# Mutations at the interface of a minibinder with wheat heat shock protein 70

The surface covered by the binder lay on heat shock protein 70 of durum wheat (Triticum turgidum subsp. durum). It was mostly helical, running from a charged patch, across a stretch of small residues, to a loop with aromatic side chains nearby. A 72-residue minibinder faced it with two helices. All structures and binding effects described here were computed, and none is an experimental finding.

Target sequence: MVQEAEEFAEDRKVRDKVDARNKLEACIYSAQPTANGELGDKMDDGDREKVREAAREAIDWLEANPEADKDDYVEKLKQLEDVCSPAFATAYGNSGGGHDDDAEEDNDQDEL

Starting binder sequence: SPEEEIIEILEEIKEILEEFIKEILRLQKELAKNGGPSSVADEILIILWMLLMELIDLEDEVDEILDEIENQ

Backbone model:
């Protein structure tokens, strides 16, 4: 019984490592088309290059680190997210998602 | 045992999240290849990216709970 729980934990750790690597790879392959396509053309030049560079660095890191652990893959994915998610959100807002934030102006329609 | 049942439920949740993640990634690839240059395709790609990040974060939380149970 305790031995069975330990075997599940060991098998899960191996699977979790493989899954973390696969998620990182998948996110890289998602970020590259987004930065290289029409959305990338709407991005600030600095943000676009940061996204492209982050994706390339992650690919190079994957190739250089075949013995990486789950935590290493999770950290790399977090680094990729930290670059990409703000850049994509900014690009989306610049392309037409603006909010009118002067909502404090009281539009009391004085019908007089 | 209740603890074993909880672990099995959490593993089932992980499998569901992983399948959802795989489908999101497939849709992103399809849209990037076939969507062409359009602002609608760009908006959908951003939505899919944000959804993907939430799903990955949820799976990481499930993993943390599993680790806590197994390392008590």

Each step introduced mutations into the best design so far and was judged against it.

## The centre and its aromatic flank

When L52W/E70Q was introduced in step 1, predicted binding was weakened. Binder Leu52 had rested against target Cys27, and binder Glu70 had formed a salt bridge with target Arg12. The mutant could not be placed reliably, so crowding by tryptophan and loss of the charge pair remained only possible causes.

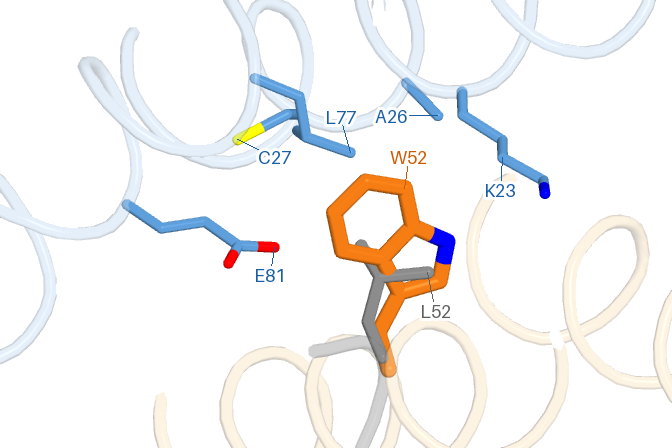
L52W is shown with the old side chain in gray, the new one in orange, and target residues including Lys23, Ala26 and Cys27 in blue. Dashes in these pictures mark polar contacts in a single prediction; the discussion ignores those that don't recur across predictions.

With L52E/D63E/L66T swapped in at step 2, the design ended up a weaker predicted binder, again without a dependable pose. Binder Leu52 and Leu66 had touched target Cys27 and Arg12, respectively, while binder Asp63 lay near the like-charged target Asp16. Burying a carboxylate in place of Leu52 may have been costly.

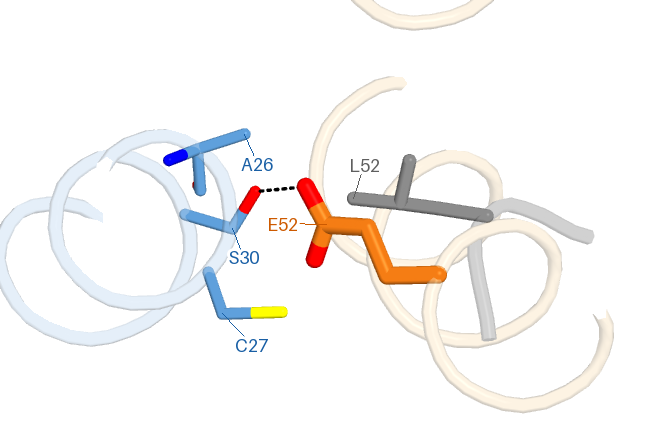
L52E is shown with target Ala26, Cys27 and Ser30.

Predicted affinity following P37G/M50F/D67Y, in step 3, increased, and all three mutations were carried forward. Binder Met50 had only grazed target Ala89, whereas Phe50 packed against target Phe88 and Ala89. Binder loop residue 37 still just brushed target Glu38, and binder Tyr67 made no steady contact, suggesting that the added nonpolar packing mattered, although it was not tested alone.

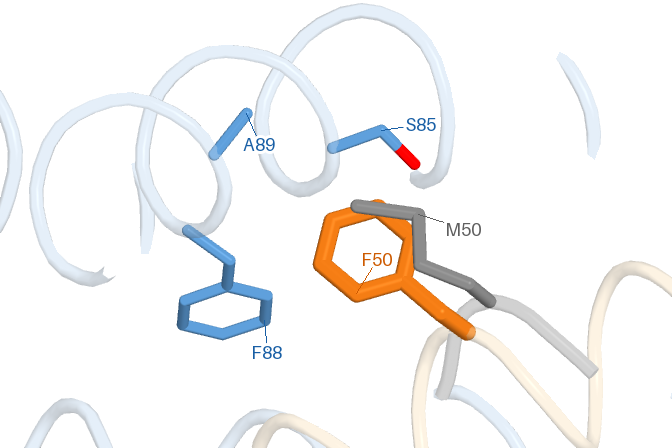
M50F is shown with target Ser85, Phe88 and Ala89.

Summed up briefly, the prediction for Q28Y/K29F/I46F in step 4 was far worse. Binder Gln28 and Lys29 had lain against target Tyr29, and binder Ile46 had nestled among target Thr34, Leu39, Phe88 and Tyr92. Three new rings may have been too bulky, but no trustworthy pose emerged to show this.

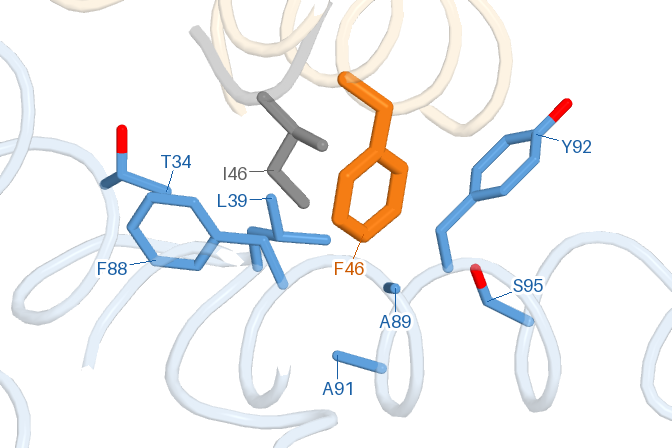
I46F is shown with target Thr34, Leu39, Phe88 and Tyr92.

The D42E/W49Y variant of step 5 brought no clear predicted gain or loss and was not kept. Binder Tyr49 preserved most of the tryptophan's packing, including target Cys27, Cys84 and Phe88, and still hydrogen-bonded to target Ser85. The longer binder Glu42 bonded to the backbone of target Glu38 as well as Leu39. One aromatic ring apparently could stand in for another.

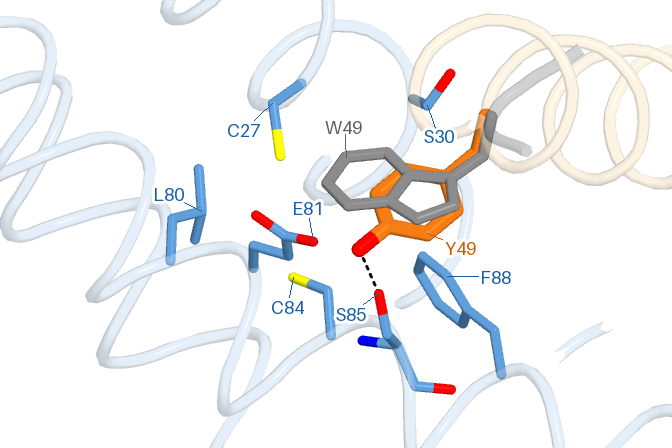
W49Y is shown with target Cys27, Ser30, Cys84, Ser85 and Phe88.

## The target helix from Lys23 to Ser30

The main finding for Q28E/F50L/E59A in step 6 was that it weakened the modelled interaction. Binder Glu28 hydrogen-bonded to target Ser30 but gave up packing against target Tyr29. Binder Leu50 lost hold of target Phe88 and Ala89, and binder Ala59 could not keep the salt bridge to target Lys23. Any of these losses could have contributed.

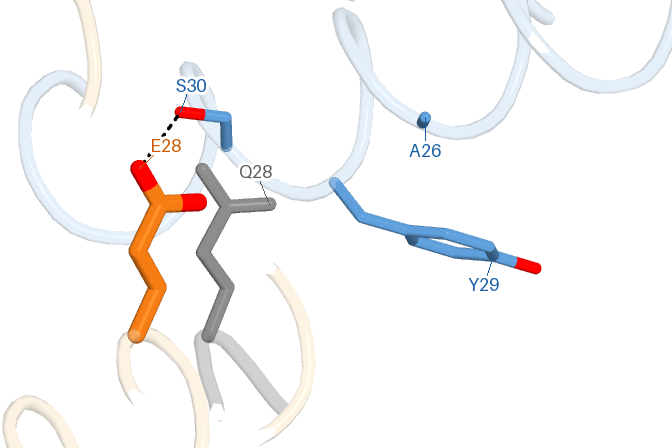
Q28E is shown with target Ala26, Tyr29 and Ser30.

When L52V/E59K/Y67L was introduced in step 7, computed binding was weakened. Binder Val52, shorter than leucine, no longer reached target Ala26 and Cys27, and the charge reversal at binder position 59 removed the salt bridge to target Lys23. Binder position 67 had no lasting contact before or after, pointing to the other two mutations.

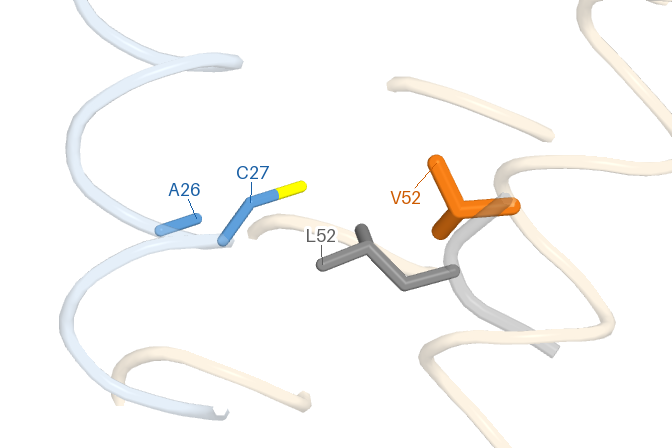
L52V is shown with target Ala26 and Cys27.

With L52M alone swapped in at step 8, the design became a stronger predicted binder, and the mutation was retained. Binder Met52 touched target Ala26 but, unlike leucine, not Cys27, so local contacts did not explain the gain. Elsewhere, binder Glu18 gained a salt bridge to target Arg15, and binder Ile21 met target Asn22. Flexible, unbranched methionine may have let the helices settle more favorably.

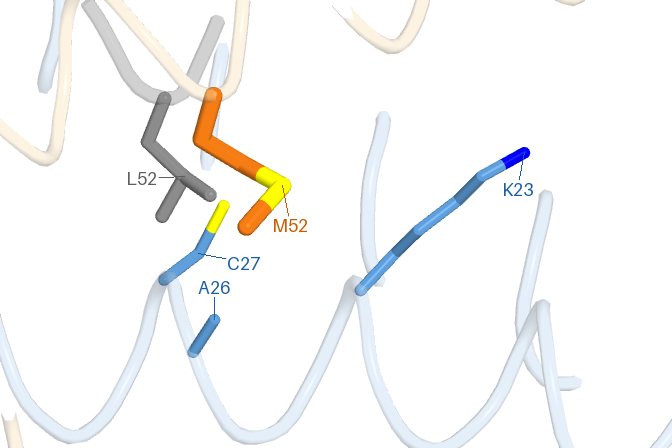
L52M is shown with target Lys23, Ala26 and Cys27.

Expected affinity following K14D/Q28V/M53F, in step 9, decreased. Binder Asp14 lost the lysine's salt bridge to target Asp16, and binder Val28 touched target Ala26 and Ser30 without the glutamine's hydrogen bonds. Binder Phe53 reached target Cys27 and Leu77 in addition to Glu81, but the extra packing apparently did not offset the losses.

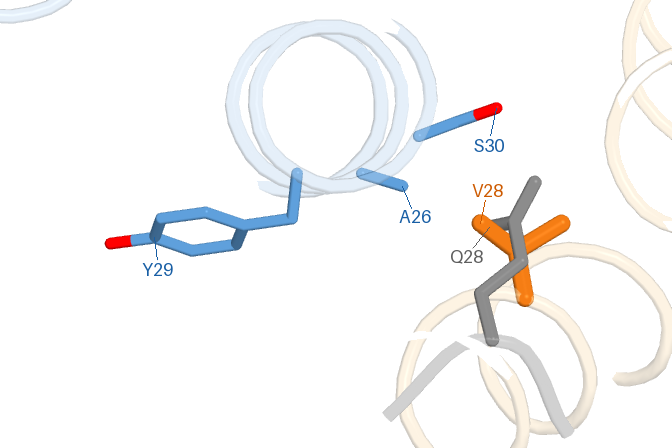
Q28V is shown with target Ala26, Tyr29 and Ser30.

In a word, the prediction for L25N/L55V in step 10 was better, and both mutations were kept. Binder Leu25 had spread over target Asn22, Glu25, Ala26 and Tyr29, whereas Asn25 touched only target Ala26 and hydrogen-bonded to its backbone. Binder position 55 had no steady contact in either form. The new bond may have helped, as may a salt bridge that appeared between binder Glu43 and target Lys42.

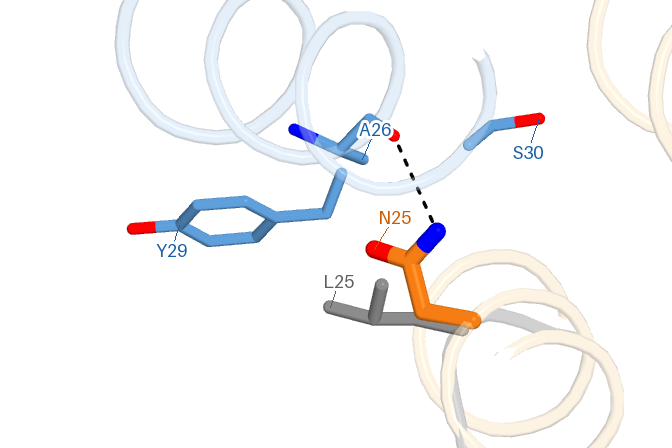
L25N is shown with target Ala26, Tyr29 and Ser30, with the old binder laid onto the new pose.

## The surface between the target helices

The E11K/W49T variant of step 11 was predicted to bind far worse and was dropped. Binder Thr49 still met target Ser30 and Phe88 but lost the tryptophan's contacts with target Cys27, Ala31, Cys84 and Ser85. Binder Lys11 forfeited a salt bridge to target Arg15, and the pose shifted. Threonine was probably too small for this site.

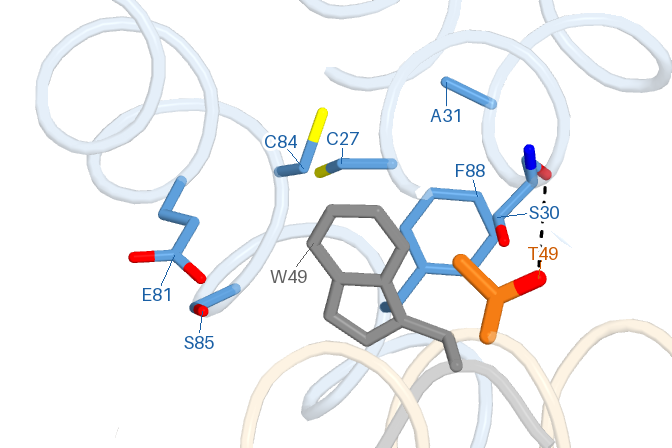
W49T is shown with target Cys27, Ser30, Ala31, Cys84 and Phe88.

The main finding for S39R/M53S/D63A in step 12 was that it greatly weakened the predicted interaction. Binder Met53 had spanned target Cys27 and Glu81, whereas Ser53 scarcely reached the latter. Binder Arg39 brought positive charge close to target Lys42, and binder Ala63 lost only a marginal contact with target Lys23. Lost packing and repulsion were both plausible causes.

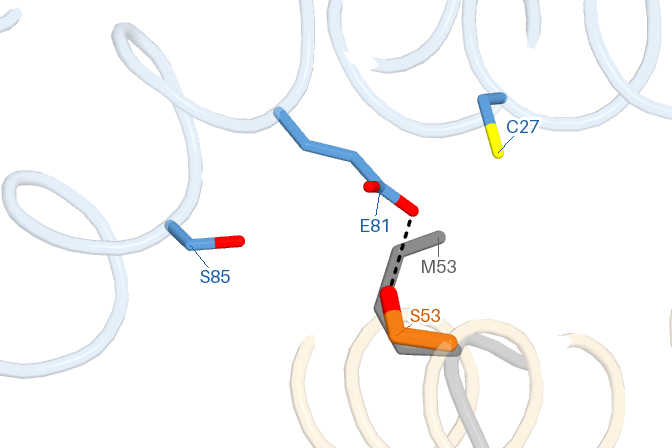
M53S is shown with target Cys27, Glu81 and Ser85.

When E43W/W49L was introduced in step 13, predicted binding was severely weakened, and no reliable pose remained. Binder Glu43 had paired with target Lys42 and touched target Tyr92, while binder Trp49 had bridged the target helices carrying Cys27 and Phe88. Leucine is nonpolar but lacks a broad ring, which may have mattered alongside the loss of the glutamate's charge.

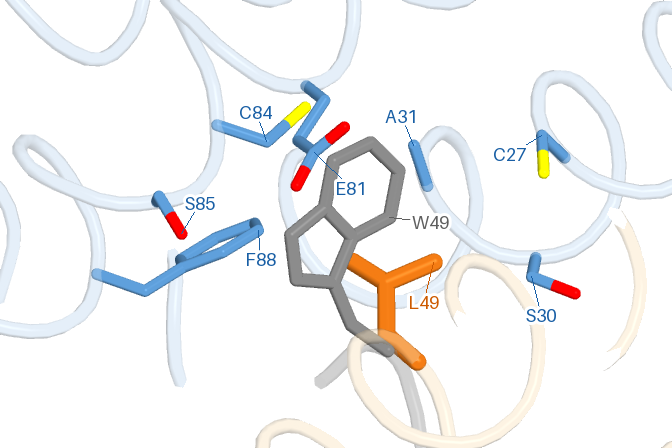
W49L is shown with target Cys27, Ser30, Cys84 and Phe88.

With A32L/F50K/E59Q swapped in at step 14, the design ended up a far weaker predicted binder. Binder Leu32 met target Pro33 more fully than alanine had. However, binder Lys50 lost the ring's packing against target Ser85, Phe88 and Ala89, and binder Gln59 lost the salt bridge to target Lys23. Lysine probably suited the largely nonpolar patch poorly.

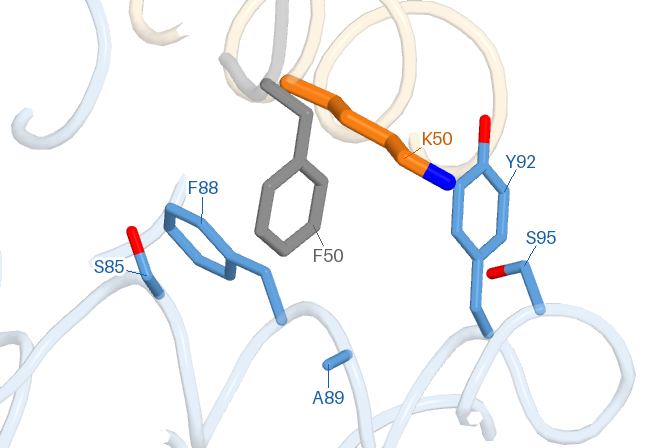
F50K is shown with target Ser85, Phe88 and Ala89.

## The target loop and adjoining helices

Computed affinity following D42A/W49F/D60T, in step 15, increased, and all three mutations were carried forward. Binder Phe49 kept the tryptophan's packing partners without its hydrogen bond to target Ser85, suggesting that the bond was dispensable. Binder Ala42 lay against target Gly37, Glu38 and Leu39, where aspartate had touched only the last, perhaps because a small neutral residue could approach the acidic loop more easily. Binder Thr60 replaced a salt bridge to target Lys23 with a hydrogen bond. The individual contributions were not separated.

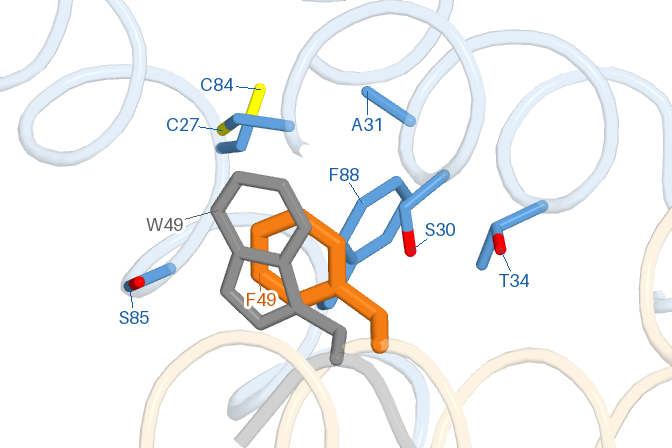
W49F is shown with target Cys27, Ser30, Ala31, Cys84 and Phe88.

In a word, the prediction for S39D/E43T in step 16 was worse. Binder Ser39 had skimmed the target loop, whereas Asp39 leaned on target Lys42. Binder Thr43 touched target Tyr92 but lost the glutamate's hydrogen bond to target Ser95. Binder Ala42 also parted from target Gly37 and Glu38, suggesting a looser fit at the loop.

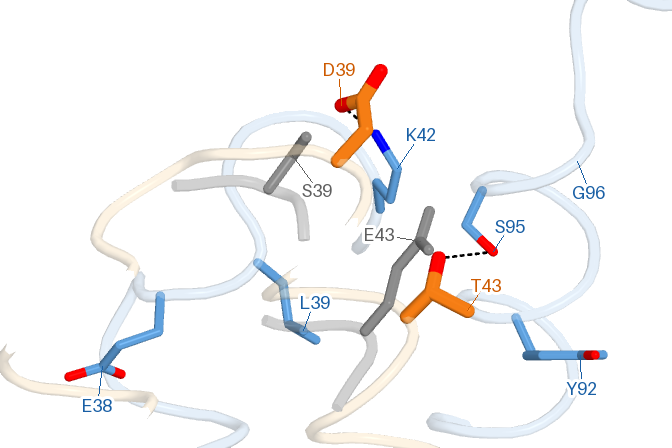
E43T and S39D are shown with target Glu38, Lys42, Tyr92 and Ser95.

## The whole interface

The best design overall came from step 15 and carried L25N/P37G/D42A/W49F/M50F/L52M/L55V/D60T/D67Y. It was predicted to bind far better than the starting design, with a confidently modelled interface.

Final binder sequence: SPEEEIIEILEEIKEILEEFIKEINRLQKELAKNGGGSSVAAEILIILFFLMMEVIDLETEVDEILYEIENQ

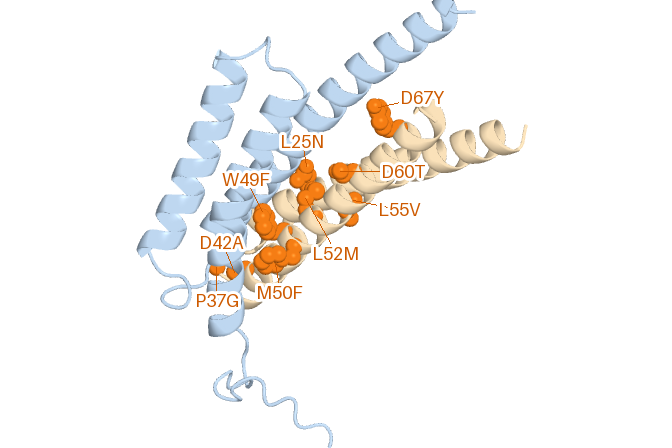
The final complex is shown with the target in pale blue, the binder in pale orange, and side chains that differ from the start as orange spheres.

The predictions favored a nonpolar core on the binder's second helix, although most preferences were inferred from combined mutations. This core comprised an aromatic ring at binder position 49 between target Cys27 and Phe88, phenylalanine at 50 against target Phe88 and Ala89, isoleucine at 46, and flexible methionines at 52 and 53. Around it, they favored alanine at binder position 42 beside the target loop, hydrogen-bonding amides at 25 and 28, glutamate at 43, and acidic side chains facing target Arg12, Arg15 and Lys23.

The predictions disfavored variants that lost the ring at binder position 49 or 50, placed a very bulky, charged or short branched residue at 52, put serine or phenylalanine at 53, added rings at 28, 29 and 46 together, or removed the negative charge at 11 or 59.